# Substitutions in a minibinder against a DUF397 protein

The target is a DUF397 domain-containing protein from Pseudonocardiaceae.

Target sequence: MSTPKRRAGWRKSTYSDQGNGCVEVDFTSDGVEIRHSKIPDSPVIRFTEAHWSLWLDEVINGDFTNSNGAVIVTTQPNAWTVHDPATAVTLVYDRSEWWSFERGVRDGEFDPKTAVTALS

Starting binder, the first template: QLELTPEERAFLRALRRARRAGTGLAFERENSDLYFRVRNKLTNRALARAGLSWSRRRARAYHRLFVKGPVGRLPRRAQ

Every structure and every change in binding described here is a computed prediction, not a measurement.

## R29E

Binder R29, in helix 2, forms a salt bridge with target D17, hydrogen-bonds to the backbone of Y15, and rests against S96 and W99. With R29E in place, the target is predicted to be engaged far worse than by the template. No reliable bound structure emerges. A likely reason is that glutamate brings a negative charge toward D17, turning attraction into repulsion.

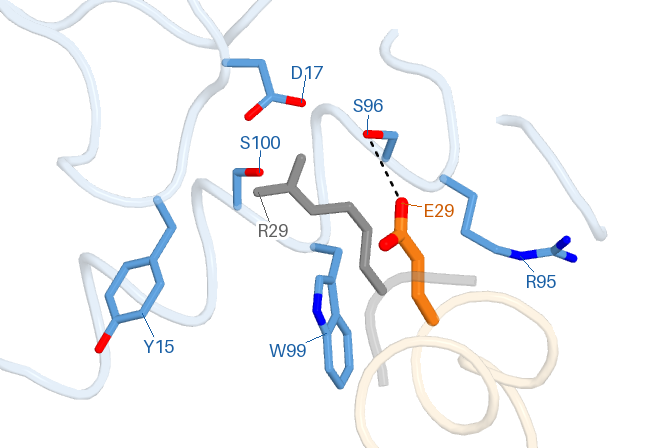
R29E near target Y15, D17, S96 and W99, with the old side chain gray, the new one orange and target residues blue. The close-ups each come from a single predicted structure, whose polar contacts are dashed; the discussion ignores those that don't recur across predictions.

## R29W/N40L

This mutant replaces the same arginine along with binder N40, a helix 2 residue that hydrogen-bonds to the backbone of target N61. Predicted binding is severely impaired, and the mutant cannot be placed with confidence. Tryptophan has no charge to offer D17 and leucine has no hydrogen-bonding side chain, so either could be responsible.

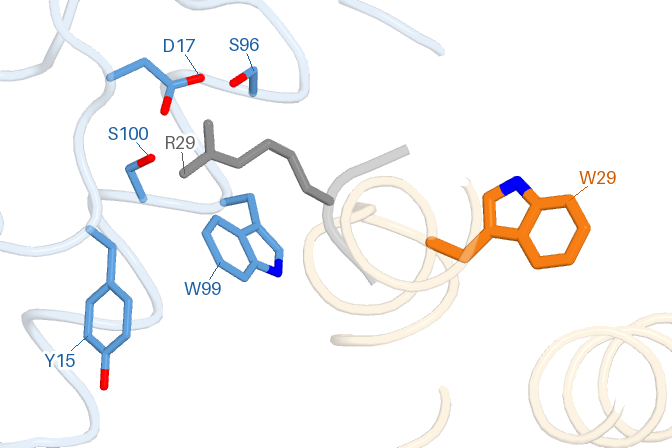
R29W near target Y15, D17 and W99, with the mutant laid onto the template's pose.

## R60N/V67S

In binder helix 3, R60 pairs with target D111, lies along R106, and hydrogen-bonds to the backbones of V105 and R106. Binder V67 only grazes target R103 and R106. With R60N/V67S engineered in, the target is expected to find the binder a much looser partner. The complex becomes uncertain. Short, neutral asparagine probably cannot replace the arginine's contacts, though V67S may contribute too.

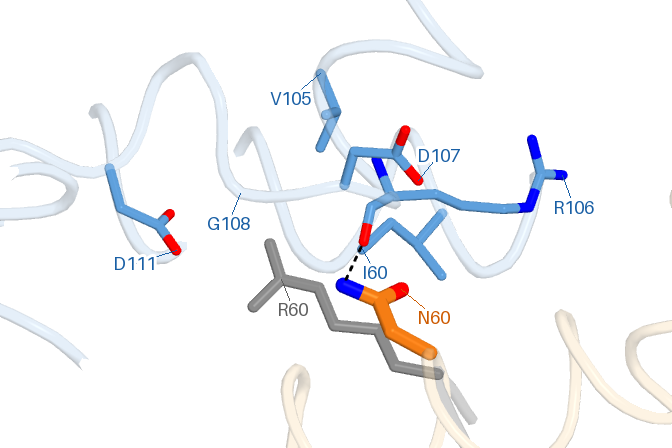
R60N near target V105, R106 and D111.

## Y35A

Binder Y35, in helix 2, makes only glancing contact with target W99. With Y35A, the model suggests that the binder holds the target far less avidly, and it finds no dependable binding mode. So faint a contact does not explain the loss. The ring may support the binder's own fold or position its neighbors.

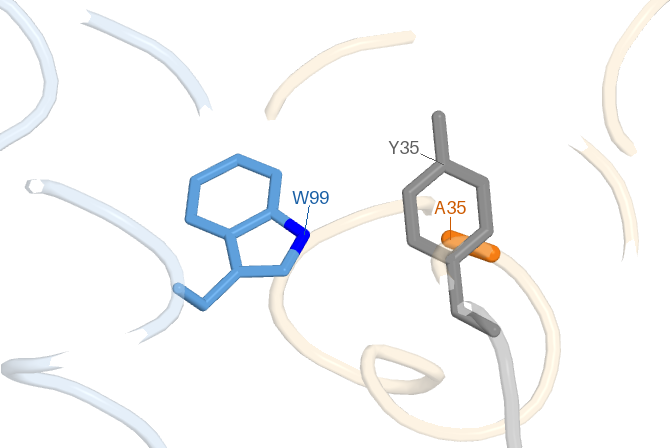
Y35A beside target W99.

## Y35M/R56Y

Binder Y35 now becomes methionine, and R56 in helix 3 changes with it. That arginine hydrogen-bonds to the side chain and backbone of target S53, forms a salt bridge with D57, and leans on L56 and I60. The pair would seem to leave predicted affinity much lower, with no well-defined complex. Losing the charge opposite D57 is a plausible cause, but it cannot be separated here from losing the Y35 ring.

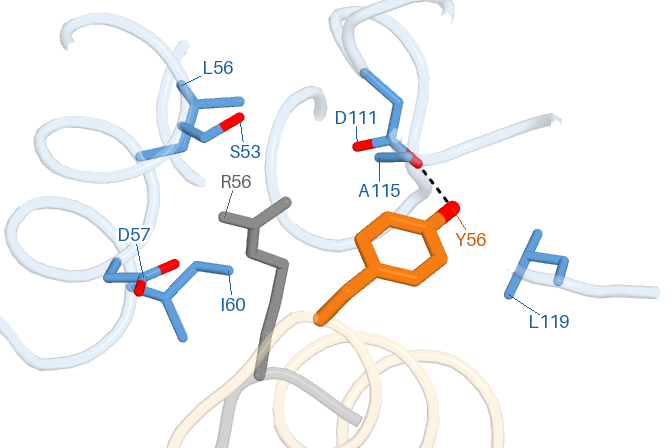
R56Y near target S53, L56, D57 and I60.

## R29K

Lysine replaces the binder arginine that reaches target Y15, D17, S96 and W99. Computationally, the R29K mutant binds comparably to the template, which is retained. K29 keeps the D17 salt bridge and the W99 contact, and binder Y35 settles against W99, while the contacts with Y15 and S96 go. This suggests that a positive charge on a long side chain matters more than arginine's particular hydrogen bonds.

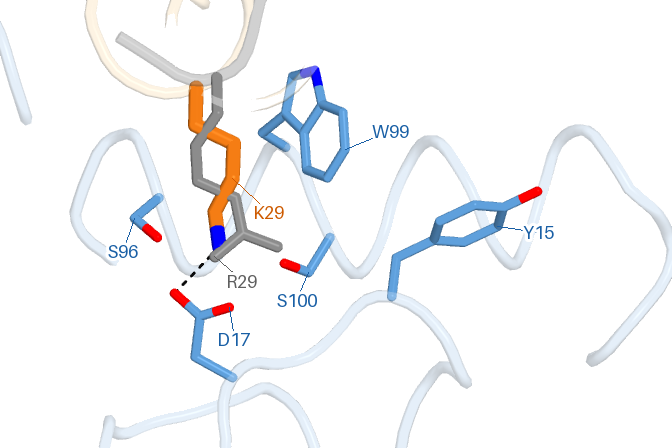
R29K near target Y15, D17, S96 and W99.

## R60F

Binder R60, the partner of target V105, R106 and D111, is changed on its own. With R60F in place, modelled engagement of the target is far poorer than the template's, and no trustworthy arrangement is found. Phenylalanine supplies bulk but neither charge nor side-chain hydrogen bonds, which this polar site appears to need.

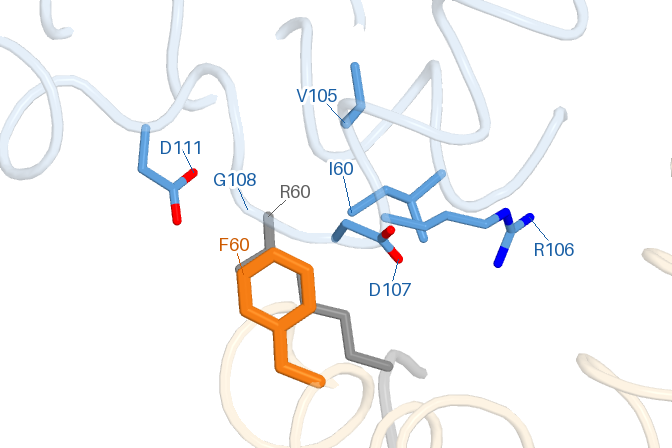
R60F near target V105, R106 and D111.

## E30Q/R60I

Binder E30, in helix 2, hydrogen-bonds through its backbone to target R95. It is replaced together with R60, which ties helix 3 to target V105, R106 and D111. Predicted binding is impaired.

I60 in the binder still touches target R106 but loses the salt bridge and hydrogen bonds, and Q30 makes no lasting contact. Elsewhere, binder Y35 gains a hydrogen bond to target R103 and L25 meets Y15, while F36 leaves target W80 and W98. The missing arginine is a likely cause, although E30Q is not ruled out.

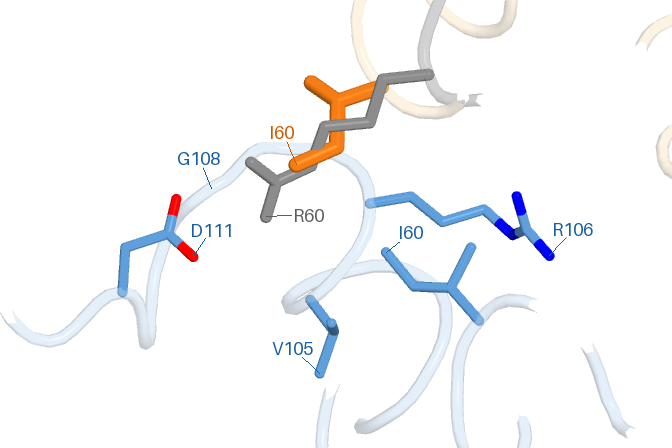
R60I near target V105, R106 and D111.

## E28W

Binder E28, in helix 2, lies against target W99 and forms a salt bridge with R103. If E28W is introduced, the target is predicted to find the binder a far weaker partner. The model cannot settle on a bound structure. Tryptophan removes the charge that complements R103, and its large ring may also crowd W99.

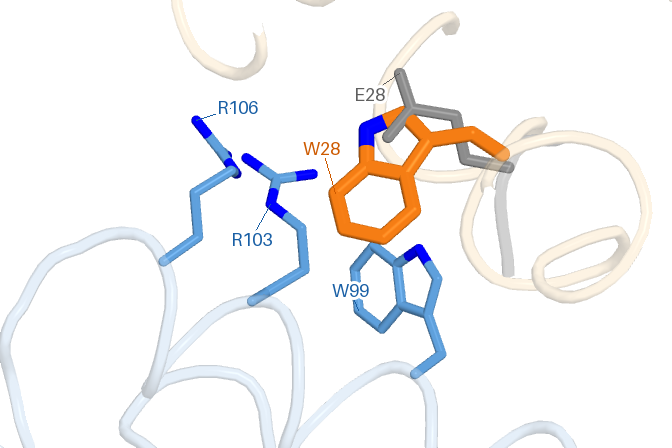
E28W near target W99, R103 and R106, with the mutant laid onto the template's pose.

## R29W

Tryptophan again replaces binder R29, opposite target D17 and W99, this time with N40 intact. The binder is expected to grip the target much less avidly, and its position is unresolved. R29W is therefore enough for a large predicted loss without N40L. An aromatic ring apparently cannot stand in for the charge pair with D17.

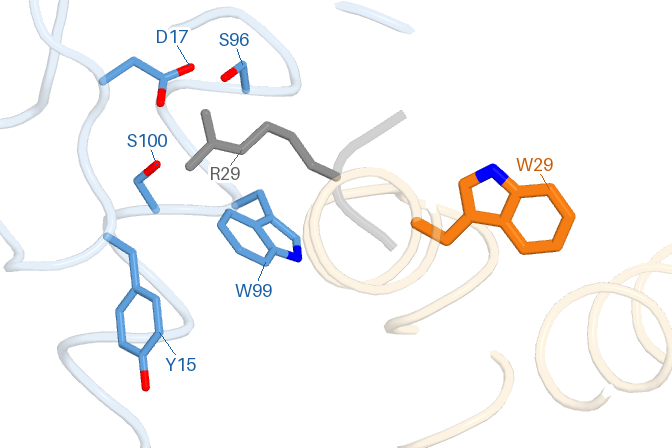
R29W near target Y15, D17, S96 and W99, with the mutant laid onto the template's pose.

## E30K/F36L

Binder E30 contacts target R95 through its backbone, while F36, also in helix 2, nestles among target W80, W98, W99 and E102. It would seem that E30K/F36L leaves computed affinity lower.

K30 keeps the backbone bond, and binder R29 gains a hydrogen bond to target S96, but L36 touches only E102. Leucine is probably too small to reach the tryptophans. Placing lysine near target R95 may also carry a cost.

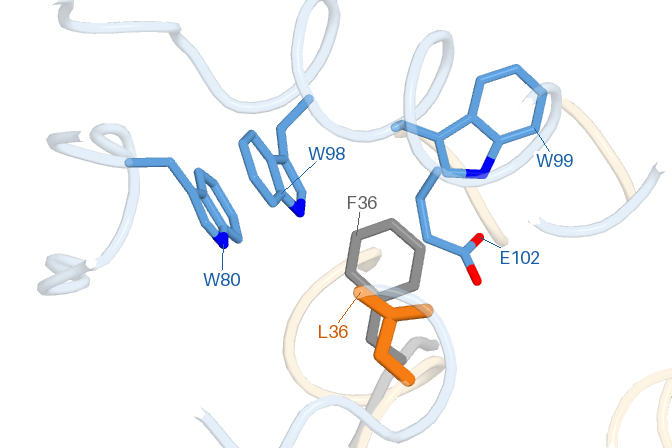
F36L near target W80, W98, W99 and E102.

## R60H

Histidine takes the place of binder R60, which bonds to target D111 and the backbones of V105 and R106. In the calculation, this mutant binds very unfavorably compared with the template and has no credible bound structure. Histidine is shorter than arginine and mostly uncharged at neutral pH, so polarity alone seems insufficient here.

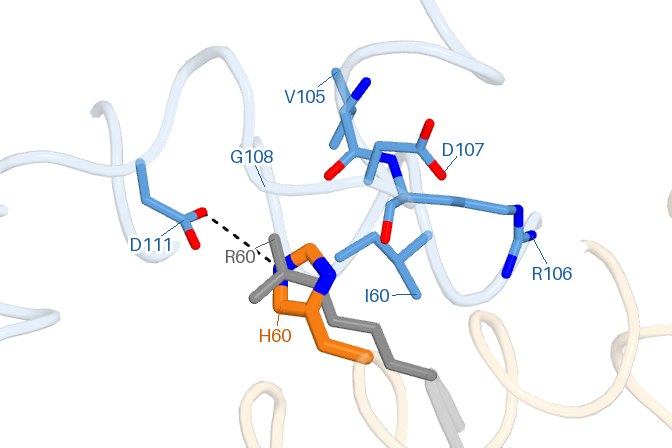
R60H near target V105, R106 and D111.

## R64E

Binder R64, in helix 3, just brushes target R106. With R64E in place, the target is predicted to be engaged less well than by the template. Glutamate might be expected to attract R106, but E64 forms no persistent contact with the target. The contacts do not account for the decline.

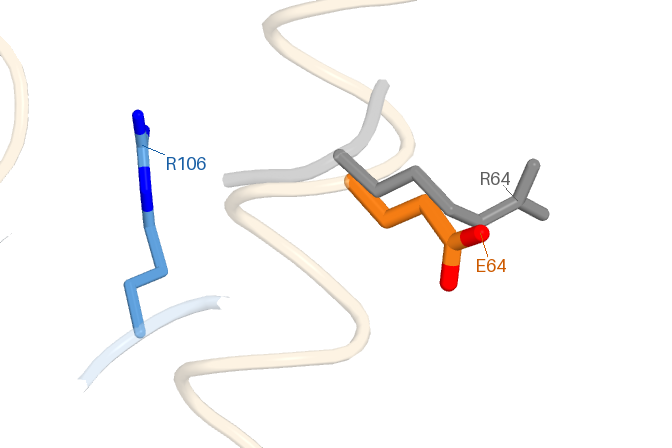
R64E beside target R106.

## E28Q/N40D

Binder E28 contacts target W99 and R103, and binder N40 bonds to the backbone of target N61. Binding of the E28Q/N40D mutant is predicted to be greatly impaired.

The binder adopts a different pose, in which D40 forms a salt bridge with target R106 and Q28 only skims Y15 and D107. Moving a negative charge along helix 2 may disfavor the original alignment, though neither substitution is isolated. A new salt bridge need not mean a better interface.

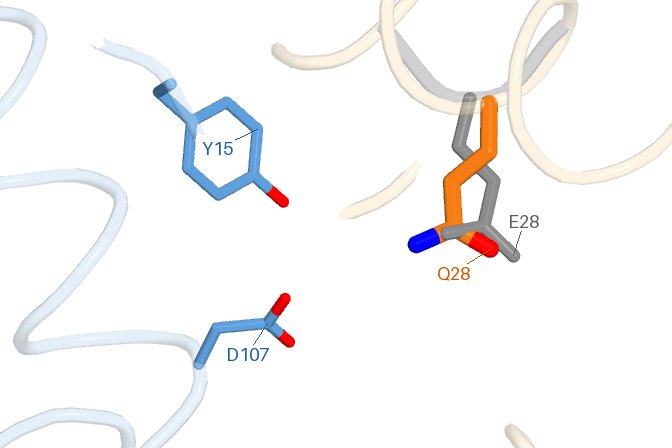
E28Q near target Y15 and D107, with the old binder laid onto the new pose.

## E30S/R57E

Binder E30 holds target R95 through its backbone, whereas R57, in binder helix 3, has no regular contact with the target. With both substitutions engineered in, the target is predicted to find the binder a tighter partner. This mutant becomes the template.

S30 keeps the backbone bond, and E57 still makes no stable contact. The gains lie elsewhere: binder E28 hydrogen-bonds to target W99, and binder D33 meets target W80. The effect is presumably indirect, perhaps a small shift in how helix 2 sits, and neither substitution can take the credit alone.

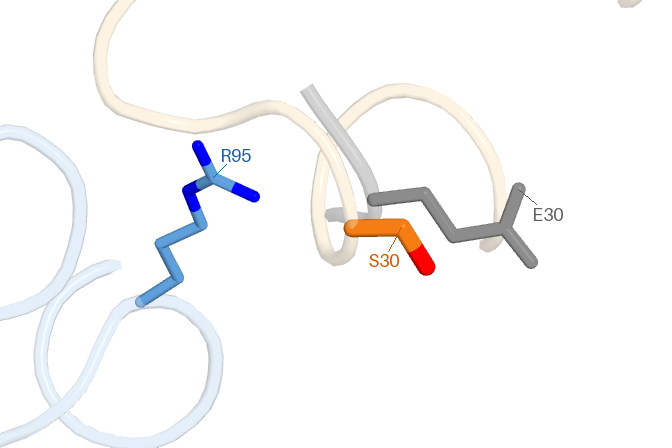
E30S beside target R95.

## L25A

In the new template, binder L25 in helix 2 rests on target W99. With L25A, the binder is expected to bind the target about as before, so leucine stays. Alanine still reaches W99, which suggests that the larger side chain is dispensable. A few other contacts lapse, including binder D33 with target W80 and a salt bridge from binder R56 to target D111.

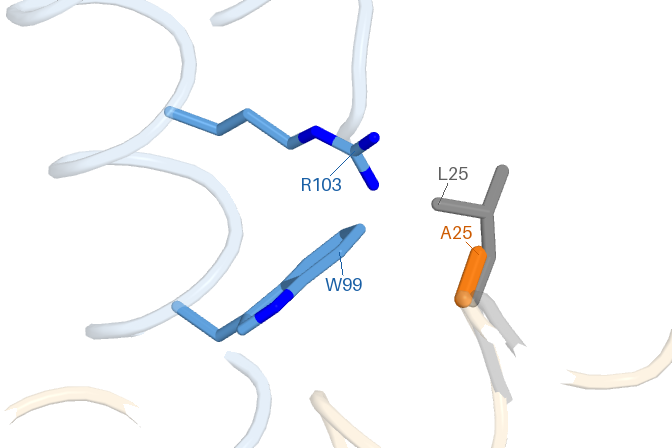
L25A near target W99 and R103.

## R29T

Binder R29 in this template pairs with target D17, hydrogen-bonds to Y15, S96 and S100, and lies against W99. R29T would seem to leave predicted affinity far lower.

Threonine makes only faint contact with target R95 and W99. Binder E28 also loses its hydrogen bond to W99, and D33 parts from target P77 and W80. Threonine is likely too short, as well as uncharged: of the replacements tried here, only lysine preserves predicted binding.

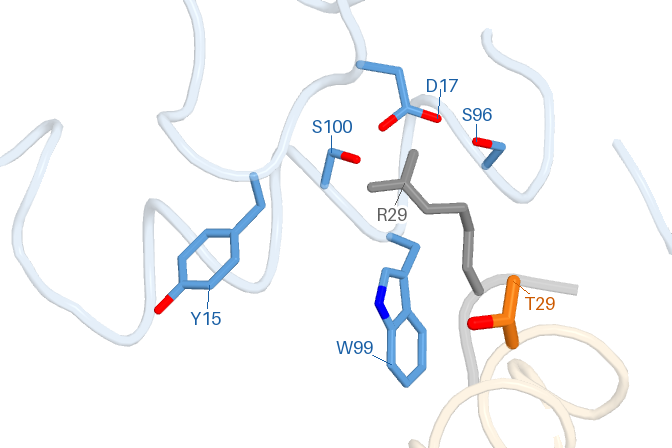
R29T near target Y15, D17, S96 and W99.

## R56Y

Binder R56 now bridges to both D57 and D111 of the target, bonds to S53 and touches I60. Computationally, the mutant carrying R56Y alone binds far less favorably than the template, and no convincing complex forms. In this background the loss needs no accompanying Y35M. Tyrosine presumably cannot satisfy an acidic site that suits a flexible, positive side chain.

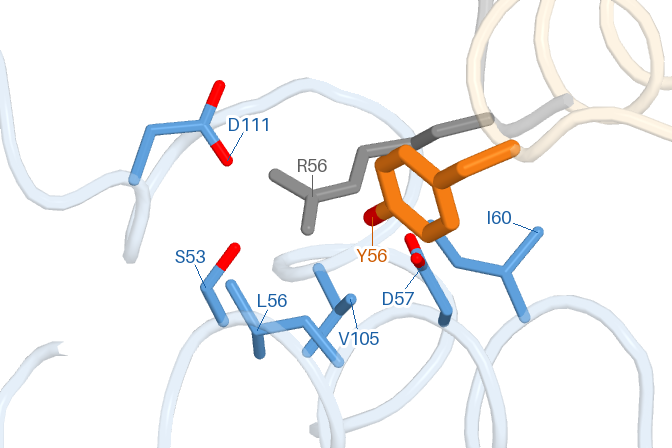
R56Y near target S53, D57, I60 and D111, with the mutant laid onto the template's pose.

## R39Q

Binder R39, in helix 2, forms a salt bridge with target E102 but also sits close to the positive charge of R106. With R39Q in place, the target is predicted to be engaged better than by the template, and the substitution is kept.

Glutamine gives up the salt bridge and hydrogen-bonds to target R106 instead. Binder F36 and N40 now contact R106 too, and N40 bonds to the backbone of target I60, while binder S30 and S32 lose some contacts with R95. Removing the repulsion probably lets R106 settle against helix 2, outweighing what is lost.

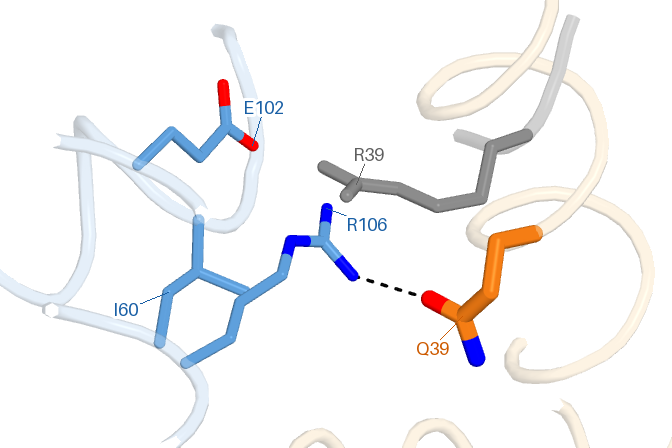
R39Q near target I60, E102 and R106.

## The final design

The best design carries E30S/R39Q/R57E. It is predicted to bind far better than the starting binder, with a confidently modelled interface.

Final sequence: QLELTPEERAFLRALRRARRAGTGLAFERSNSDLYFRVQNKLTNRALARAGLSWSRERARAYHRLFVKGPVGRLPRRAQ

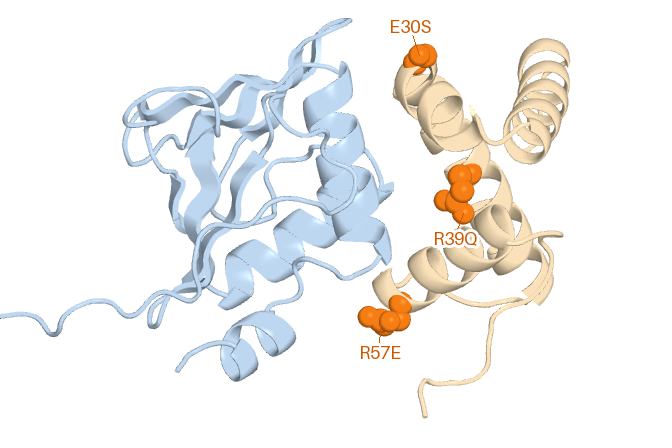
The final complex, with the target pale blue, the binder pale orange and the side chains that differ from the start as orange spheres.

## What this target wants

The predictions favor long, positive side chains facing the target's aspartates: arginine or lysine at binder position 29 for D17, arginine at 56 for D57, and arginine at 60 for D111. Aromatic replacements fare poorly at all three, as do glutamate and threonine at 29.

Opposite the target's arginines, the favored residues are acidic or neutral and polar. Binder E28 pairs with R103 and D33 with R95, although D33 is untested. Q39 and N40 hydrogen-bond to R106, and the clearest single gain comes from removing the positive charge at 39. Adding acid near R106 is no general remedy, since R64E and E28Q/N40D both lower predicted binding.

Around target W99, the predictions favor keeping the binder's aromatic residues. F36 makes broad contact there, though its only replacement comes with a second substitution, and Y35 matters more than its contacts suggest. Position 25 tolerates alanine, while S30 and E57 are supported only as a pair. The changes to avoid are those that remove the charge pairs at 28, 29, 56 and 60 or strip away the rings at 35 and 36.